# A helical minibinder against a DUF1828 domain

A leucine on a β-strand, set among serines, an arginine and a tyrosine, is the landmark of this site on a DUF1828 domain-containing protein from Companilactobacillus. The starting binder has 73 residues and meets the site with its first and third helices. Every structure and binding effect described here comes from computation, not measurement.

Target sequence: MDTVEMRKAYFEWLRENEKYTELSTNSIRIETPFLDNSLEHIVLYVTNDNPKIIITDNGRTLDNLETHGFTFKIGSPRYILLHSILKMFDLDIFDGEVHIECMEEDFPFAKQKILQGLIRINDLTFLNDVD

Starting binder: SFTQAEAGARLKSLQEVLKPENAGTATDEIIRQLEGLVAFYDRNAAAGQFDKDDFSAQDIKVLIKEAKKQLAR

Co-folded model of the target and the binder:
Amino acid sequence: MDTVEMRKAYFEWLRENEKYTELSTNSIRIETPFLDNSLEHIVLYVTNDNPKIIITDNGRTLDNLETHGFTFKIGSPRYILLHSILKMFDLDIFDGEVHIECMEEDFPFAKQKILQGLIRINDLTFLNDVD
Amino acid sequence: SFTQAEAGARLKSLQEVLKPENAGTATDEIIRQLEGLVAFYDRNAAAGQFDKDDFSAQDIKVLIKEAKKQLAR
Repeated sequence: MDTVEMRKAYFEWLRENEKYTELSTNSIRIETPFLDNSLEHIVLYVTNDNPKIIITDNGRTLDNLETHGFTFKIGSPRYILLHSILKMFDLDIFDGEVHIECMEEDFPFAKQKILQGLIRINDLTFLNDVD
Repeated sequence: SFTQAEAGARLKSLQEVLKPENAGTATDEIIRQLEGLVAFYDRNAAAGQFDKDDFSAQDIKVLIKEAKKQLAR
């Protein structure tokens, strides 16, 4: 087992399977190799909100869950878990969109936070009745 | 309805209007045109003509938010 070759192989795969596309001067789309619970690639959007940036899922995650019948009634177990996940990864919901705000230099860490949070939020579809 | 080439050309011209050097030119008409393109690209995806390299309805919704920010100033 060669640690140099293993690390190189994974980073090369990431580079080949992650795509950054400029949508405008102030916004980009990031297609990631990470999957939601429908096995679709998670897509992130980064927008400029001077002096900060916002990384968002553009509302796709909560919209998909609600479309499939998973509601987030205030006070429900699913609602409580959702907000625990948001707090854990420093995420907020605005207009149905999951997002994180950061300075541009913090982008890599903020991106990792929202990706992990979105995956955890997608897993709320596996939640049965919990008391 | 649009052809794919016509939708692409219209989207390109709307992106030009949204550039920072054209700040203050965003209008309700530009937003309405972007909203019409959302419907077109939603139909294209439903017909199974999805291409990850092309603009999607979600991408255009990001441009709509940008246009609304410019209008609000």

Each step makes a substitution in the binder and compares the result with the incumbent, the best design so far.

## Glutamate in place of Pro20

Pro20, in the binder's first helix, rests against target Thr25. With glutamate here, predicted binding is essentially unchanged, and the incumbent stays. The new side chain finds no lasting partner, while binder Glu66 gains a hydrogen bond to target Ser27. The proline's contact appears dispensable.

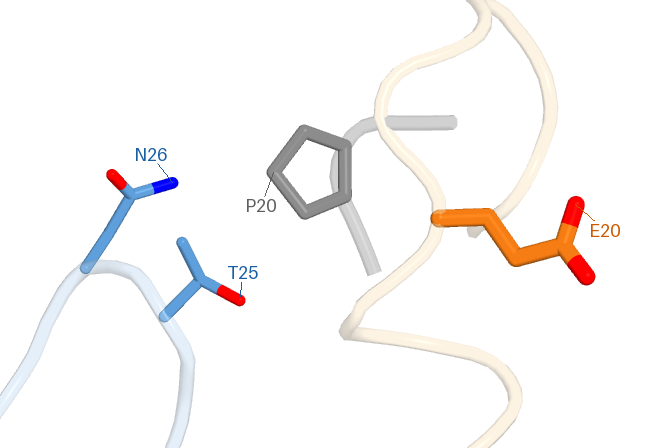
Glutamate (orange) in place of Pro20 (gray), with target Thr25 and Asn26 (blue). Dashes in these pictures mark polar contacts in a single prediction; the text goes by what most predictions agree on, which may be fewer bonds.

## Methionine in place of Glu66

Glu66, in the third helix, hydrogen-bonds to target Ser24. The methionine variant is predicted to bind about as well and is not kept. It lies against target Asn26 and Thr47, so new packing may offset the lost hydrogen bond.

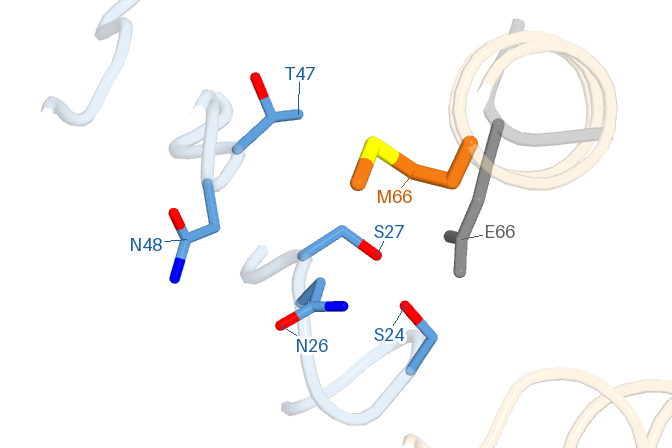
Methionine in place of Glu66, with target Ser24, Asn26, Ser27, Thr47 and Asn48.

## Glutamate in place of Asp59

Asp59, in the third helix, forms a salt bridge with target Arg29, hydrogen-bonds to Tyr45 and packs against Leu23 and Arg29. Glutamate is predicted to diminish binding and is dropped. The complex cannot be modelled with confidence. Since the charge is the same, the extra methylene is the likely difficulty.

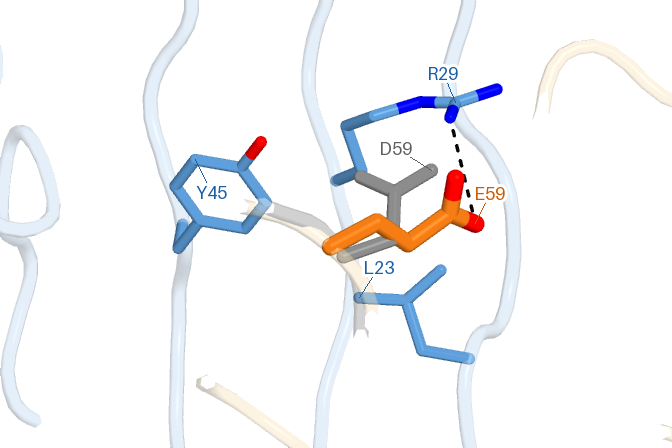
Glutamate in place of Asp59, with target Leu23, Arg29 and Tyr45.

## Leucine in place of Glu21

Glu21, in the first helix, has no persistent contact with the target. Leucine is predicted to boost binding greatly, and this design becomes the incumbent.

The leucine makes no lasting contact either, but the interface nearby shifts. Binder Asn22 now packs against target Thr25 and hydrogen-bonds to its backbone, while binder Pro20 leaves Thr25 and binder Gln15 loses its bond to the backbone of target Leu23. The effect may be indirect, through the seating of the helix.

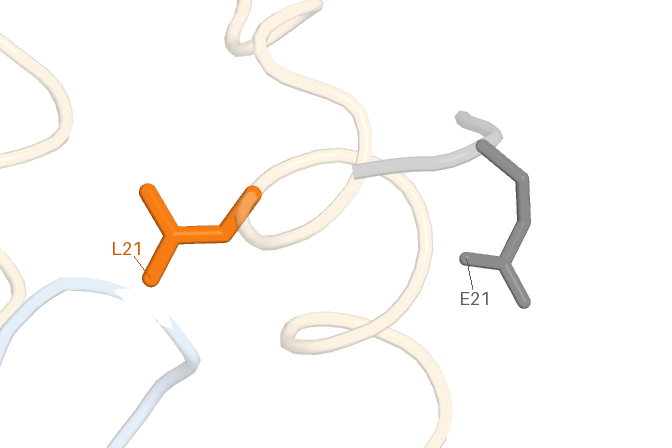
Leucine in place of Glu21, with the old binder laid onto the new pose.

## Leucine in place of Ala7

Ala7 lies early in the first helix and does not engage the target. Leucine leaves predicted binding about the same, so alanine remains. The larger side chain also finds nothing on the target to hold.

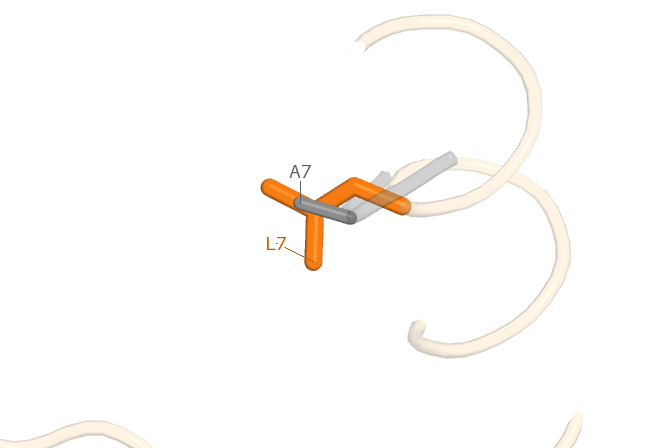
Leucine in place of Ala7, with no target residue close enough to draw.

## Glutamine in place of Glu35

Glu35, in the second helix, has no steady partner on the target. The glutamine variant is a better predicted binder and takes over as incumbent.

Gln35 also stays out of the interface. Elsewhere, binder Asp53 gains a salt bridge with target Arg60, and Gln15 recovers its bond to the target's Leu23 backbone. Binder Asn22 trades target Thr25 for a hydrogen bond to Asn26, and binder Phe55 leaves target Leu23. These changes may contribute, but how the substitution produces them is unclear.

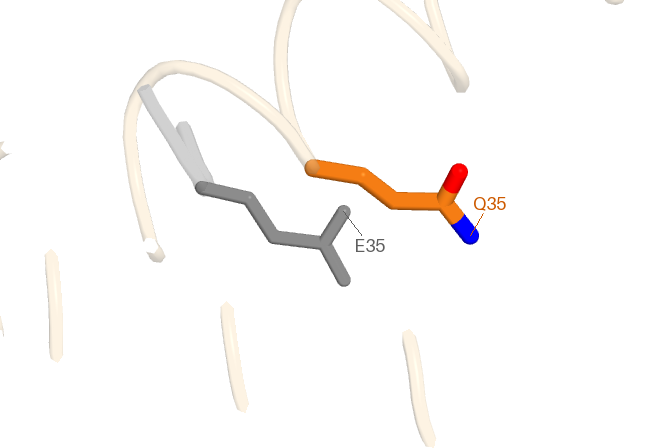
Glutamine in place of Glu35, with the old binder laid onto the new pose.

## Tryptophan in place of Asp59

Binder Asp59 still links target Arg29 and Tyr45 while touching Leu23. With tryptophan, the design is predicted to bind far worse and is set aside. No reliable arrangement of the complex emerges. An indole cannot form the salt bridge and is probably too bulky for a position where even glutamate is disfavored.

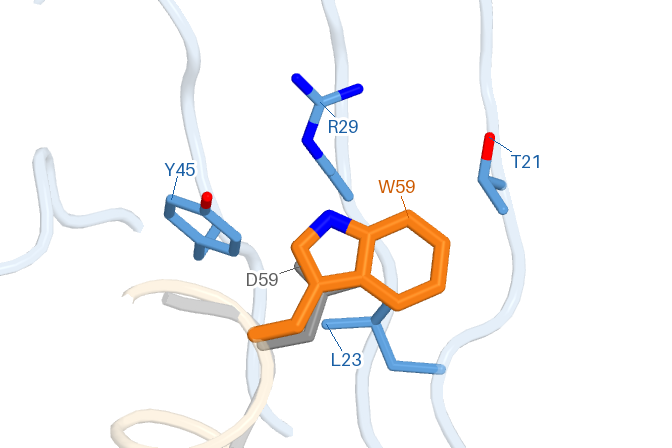
Tryptophan in place of Asp59, with target Thr21, Leu23, Arg29 and Tyr45.

## Glycine in place of Asp53

Asp53, in the loop before the third helix, pairs with target Arg60. Predicted binding is reduced with glycine, so aspartate stays.

The salt bridge disappears, and several earlier changes reverse: binder Asn22 returns from target Asn26 to Thr25, and binder Gln15 releases the target's Leu23 backbone. Binder Phe55 moves from target Arg29 to Leu23. The missing charge and a more flexible loop could both be responsible.

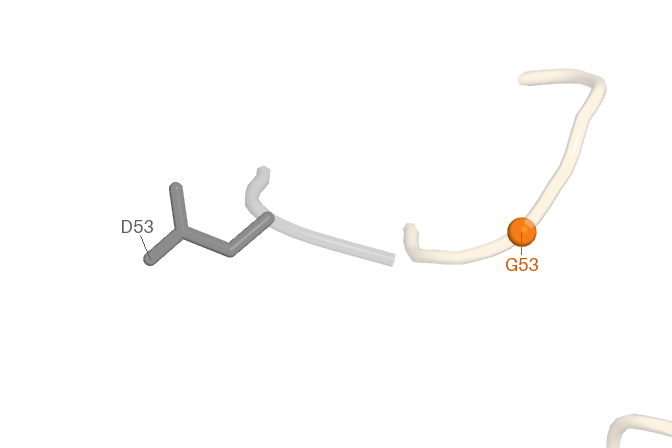
Glycine in place of Asp53, with the old binder laid onto the new pose.

## Tryptophan in place of Phe55

Phe55, at the start of the third helix, lies against target Arg29, Glu31 and Val43. Tryptophan is predicted to have little effect on binding, and the incumbent stands. The larger ring keeps target Val43 but exchanges the other partners for Arg60, apparently an even trade.

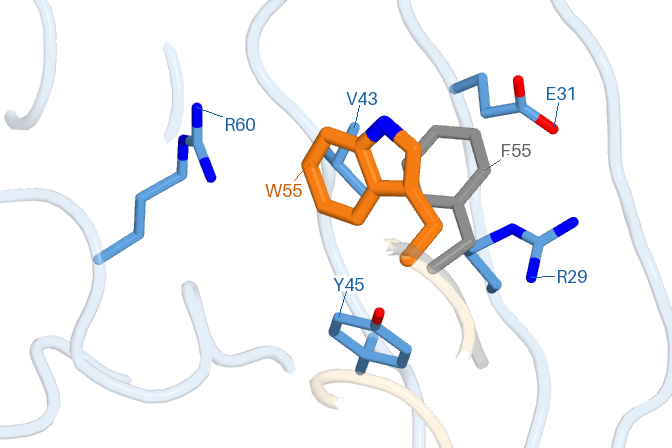
Tryptophan in place of Phe55, with target Arg29, Glu31, Val43, Tyr45 and Arg60.

## Isoleucine in place of Lys52

The backbone of binder Lys52, in the loop, hydrogen-bonds to target Arg60. The isoleucine variant is a poorer predicted binder and is discarded. That bond is lost along with the neighboring Asp53 salt bridge, although binder Gln58 gains packing against target Tyr45. A β-branched, nonpolar residue may reshape the loop and draw it away from the arginine.

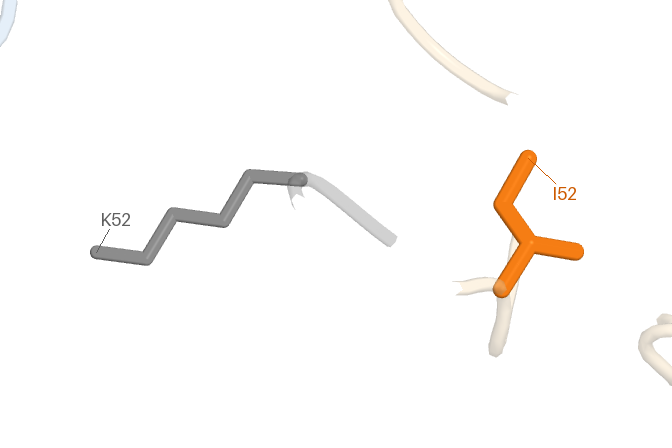
Isoleucine in place of Lys52, with the old binder laid onto the new pose.

## Arginine in place of Phe55

Binder Phe55 presents an uncharged ring to target Arg29, Glu31 and Val43. With arginine, predicted binding is improved, giving a new incumbent.

Arg55 packs against target Arg29 and Glu31 and forms a salt bridge with the glutamate. This pairing, which neither aromatic residue can offer, may outweigh the nearby positive charge of Arg29. Flat guanidinium groups can also lie against each other despite their like charges.

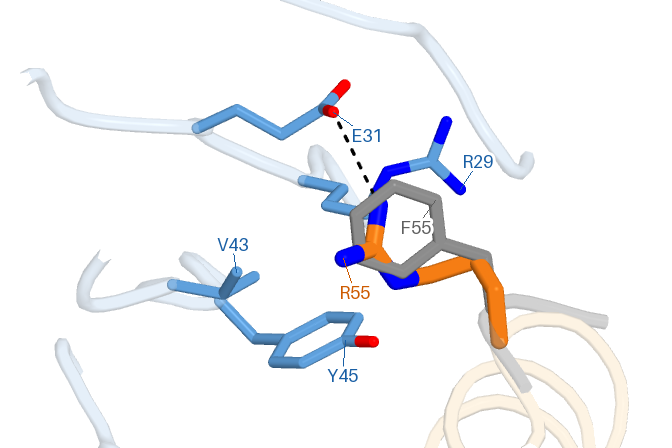
Arginine in place of Phe55, with target Arg29, Glu31, Val43 and Tyr45.

## Asparagine in place of Asp54

Asp54, in the binder's loop, makes no sustained target contact. Asparagine is predicted to bind much as aspartate does and is not adopted. It too lacks a partner, though binder Lys65 gains a hydrogen bond to target Asn58. The charge at this position seems to matter little.

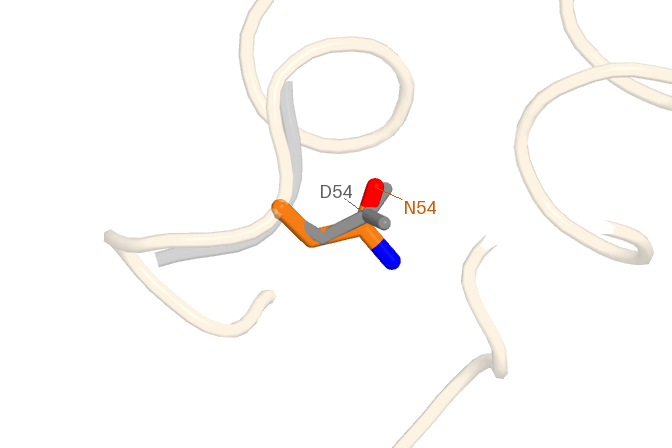
Asparagine in place of Asp54, with no target residue close enough to draw.

## Glutamine in place of Glu66

In the incumbent, binder Glu66 hydrogen-bonds to target Ser24 and Ser27 and touches Asn26. Glutamine is predicted to diminish binding sharply, and glutamate is retained.

The amide keeps the same contacts, so they do not explain the loss. A carboxylate may accept stronger hydrogen bonds from the serine hydroxyls. Yet uncharged methionine, which packs differently, is tolerated in the starting design, so any need for charge would depend on context.

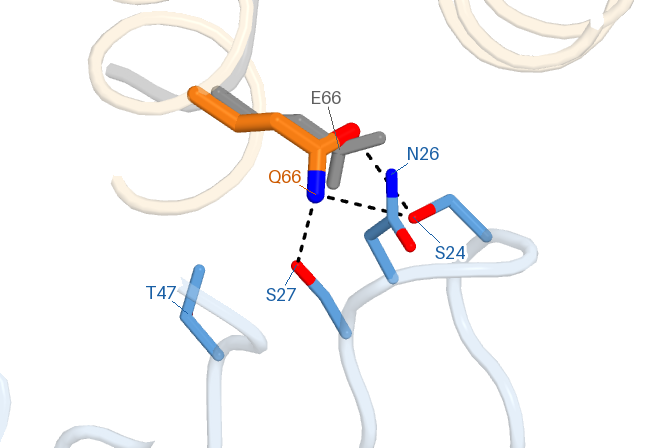
Glutamine in place of Glu66, with target Ser24, Asn26, Ser27 and Thr47.

## Glutamate in place of Asp59, alongside Arg55

Binder Asp59 continues to touch target Leu23, Arg29 and Tyr45, now with Arg55 one helical turn away. The glutamate variant is again predicted to bind worse and is not carried forward.

This time it can be placed, keeping the salt bridge and hydrogen bond and adding packing against target Tyr45. However, binder Gln58 loses a hydrogen bond to target Asn58. The longer side chain may reach its partners only by disturbing its neighbor.

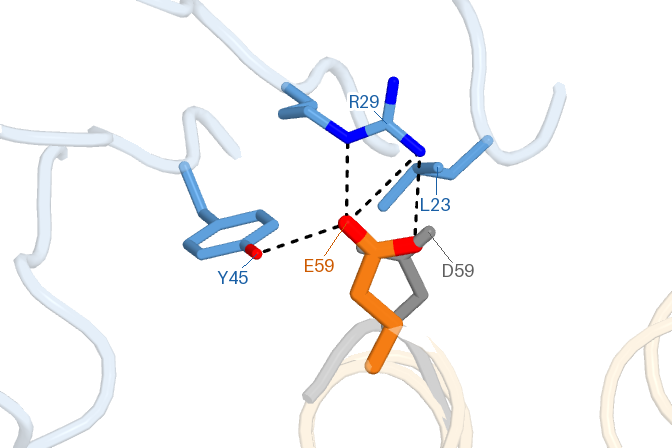
Glutamate in place of Asp59, with target Leu23, Arg29 and Tyr45.

## Glutamate in place of Leu63

Leu63, in the third helix, packs against target Leu23. Predicted binding is greatly reduced by glutamate, and leucine stays.

Glu63 still touches the target leucine, probably at the cost of stripping water from its charge. Binder Glu66 shifts toward target Thr47, losing Ser24 and Asn26, and binder Asn22 also loses its bond to Asn26.

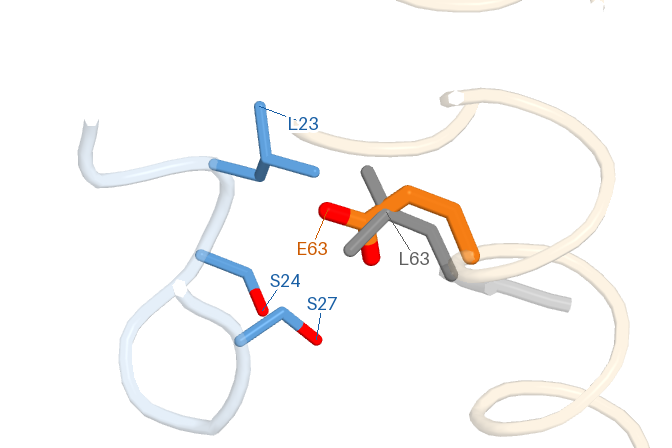
Glutamate in place of Leu63, with target Leu23, Ser24 and Ser27.

## Histidine in place of Leu63

Histidine brings a polar ring to the same contact between binder Leu63 and target Leu23. It makes a far poorer predicted binder and is rejected.

The ring touches target Leu23, as binder Val62 now does, but Glu66 loses target Ser27 and Asn26, and Asn22 loses Thr25. New contacts from binder Lys52 and Lys65 apparently cannot make up for a poor match to the leucine.

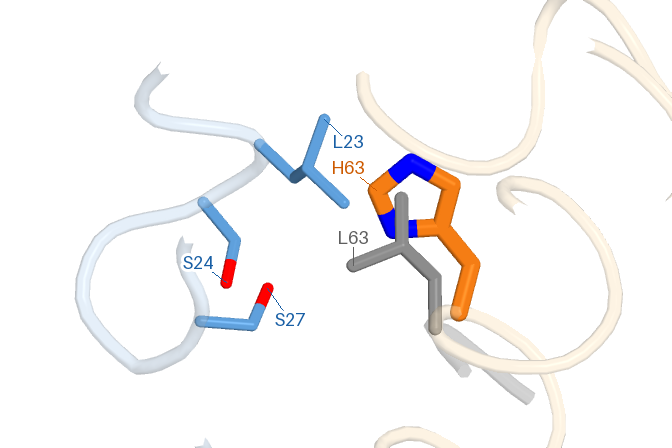
Histidine in place of Leu63, with target Leu23, Ser24 and Ser27.

## Lysine in place of Leu63

Lysine sets a long, positive side chain where binder Leu63 meets target Leu23. This design is predicted to bind much worse, leaving the incumbent in place.

The contact persists, but binder Lys52 releases target Arg60, Glu66 leaves target Asn26, and the hydrogen bonds around target Asn58 rearrange. With acidic, basic and polar aromatic residues all disfavored, the position most likely needs a hydrophobic side chain.

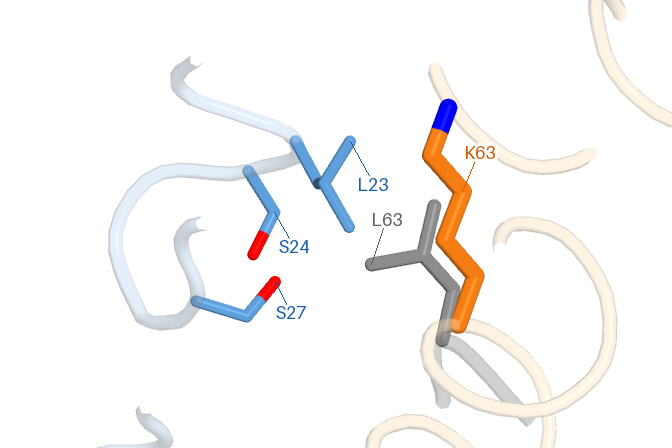
Lysine in place of Leu63, with target Leu23, Ser24 and Ser27.

## Leucine in place of Ala7, alongside Gln35 and Arg55

Binder Ala7 remains out of contact with the target. On this background, leucine is predicted to boost binding and is kept. It still has no steady target partner, so the contacts explain neither the gain nor its earlier absence. An effect on the binder's own packing is possible.

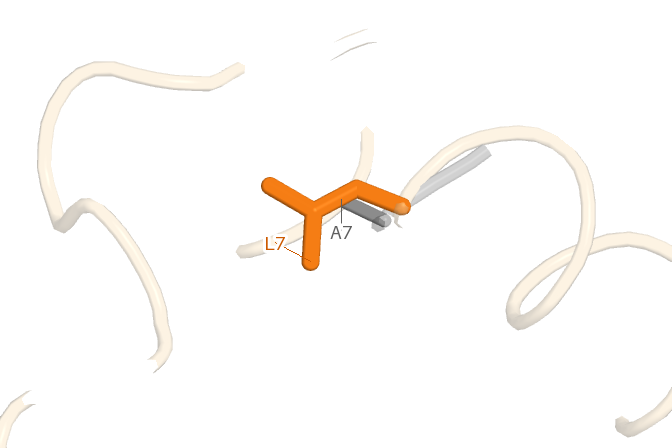
Leucine in place of Ala7, with no target residue close enough to draw.

## The resulting design

The best design carries Leu7, Leu21, Gln35 and Arg55. It is predicted to bind far better than the starting binder, and its interface is modelled with confidence.

Final binder: SFTQAELGARLKSLQEVLKPLNAGTATDEIIRQLQGLVAFYDRNAAAGQFDKDDRSAQDIKVLIKEAKKQLAR

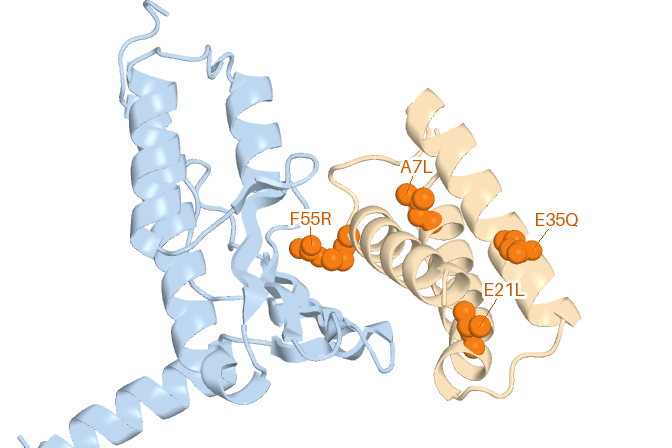
The final complex, with the target in pale blue, the binder in pale orange and side chains that differ from the start as orange spheres.

## What the target wants

The predictions favor an interface carried by the binder's third helix. They call for a short carboxylate at position 59 to meet target Arg29 and Tyr45, leucine at 63 against target Leu23, and glutamate at 66 facing target Ser24 and Ser27. Arginine is preferred to an aromatic residue at 55, although its salt bridge to target Glu31 is absent from the final model, where it packs against Arg29 and Val43.

In the loop, Lys52 and Asp53 are favored for holding target Arg60, with Lys52 also pairing with target Asp63. Binder Lys65 and Lys69 form salt bridges with target Glu97 and Asp49, but their importance is untested. Leu7, Leu21 and Gln35 are favored without steady target contact.

The predictions argue against larger residues at 59, polar or charged ones at 63, glutamine at 66, isoleucine at 52 and glycine at 53. Several of these keep their contacts and are still predicted to bind worse, so a side chain must match its partners in length and polarity as well as reach them.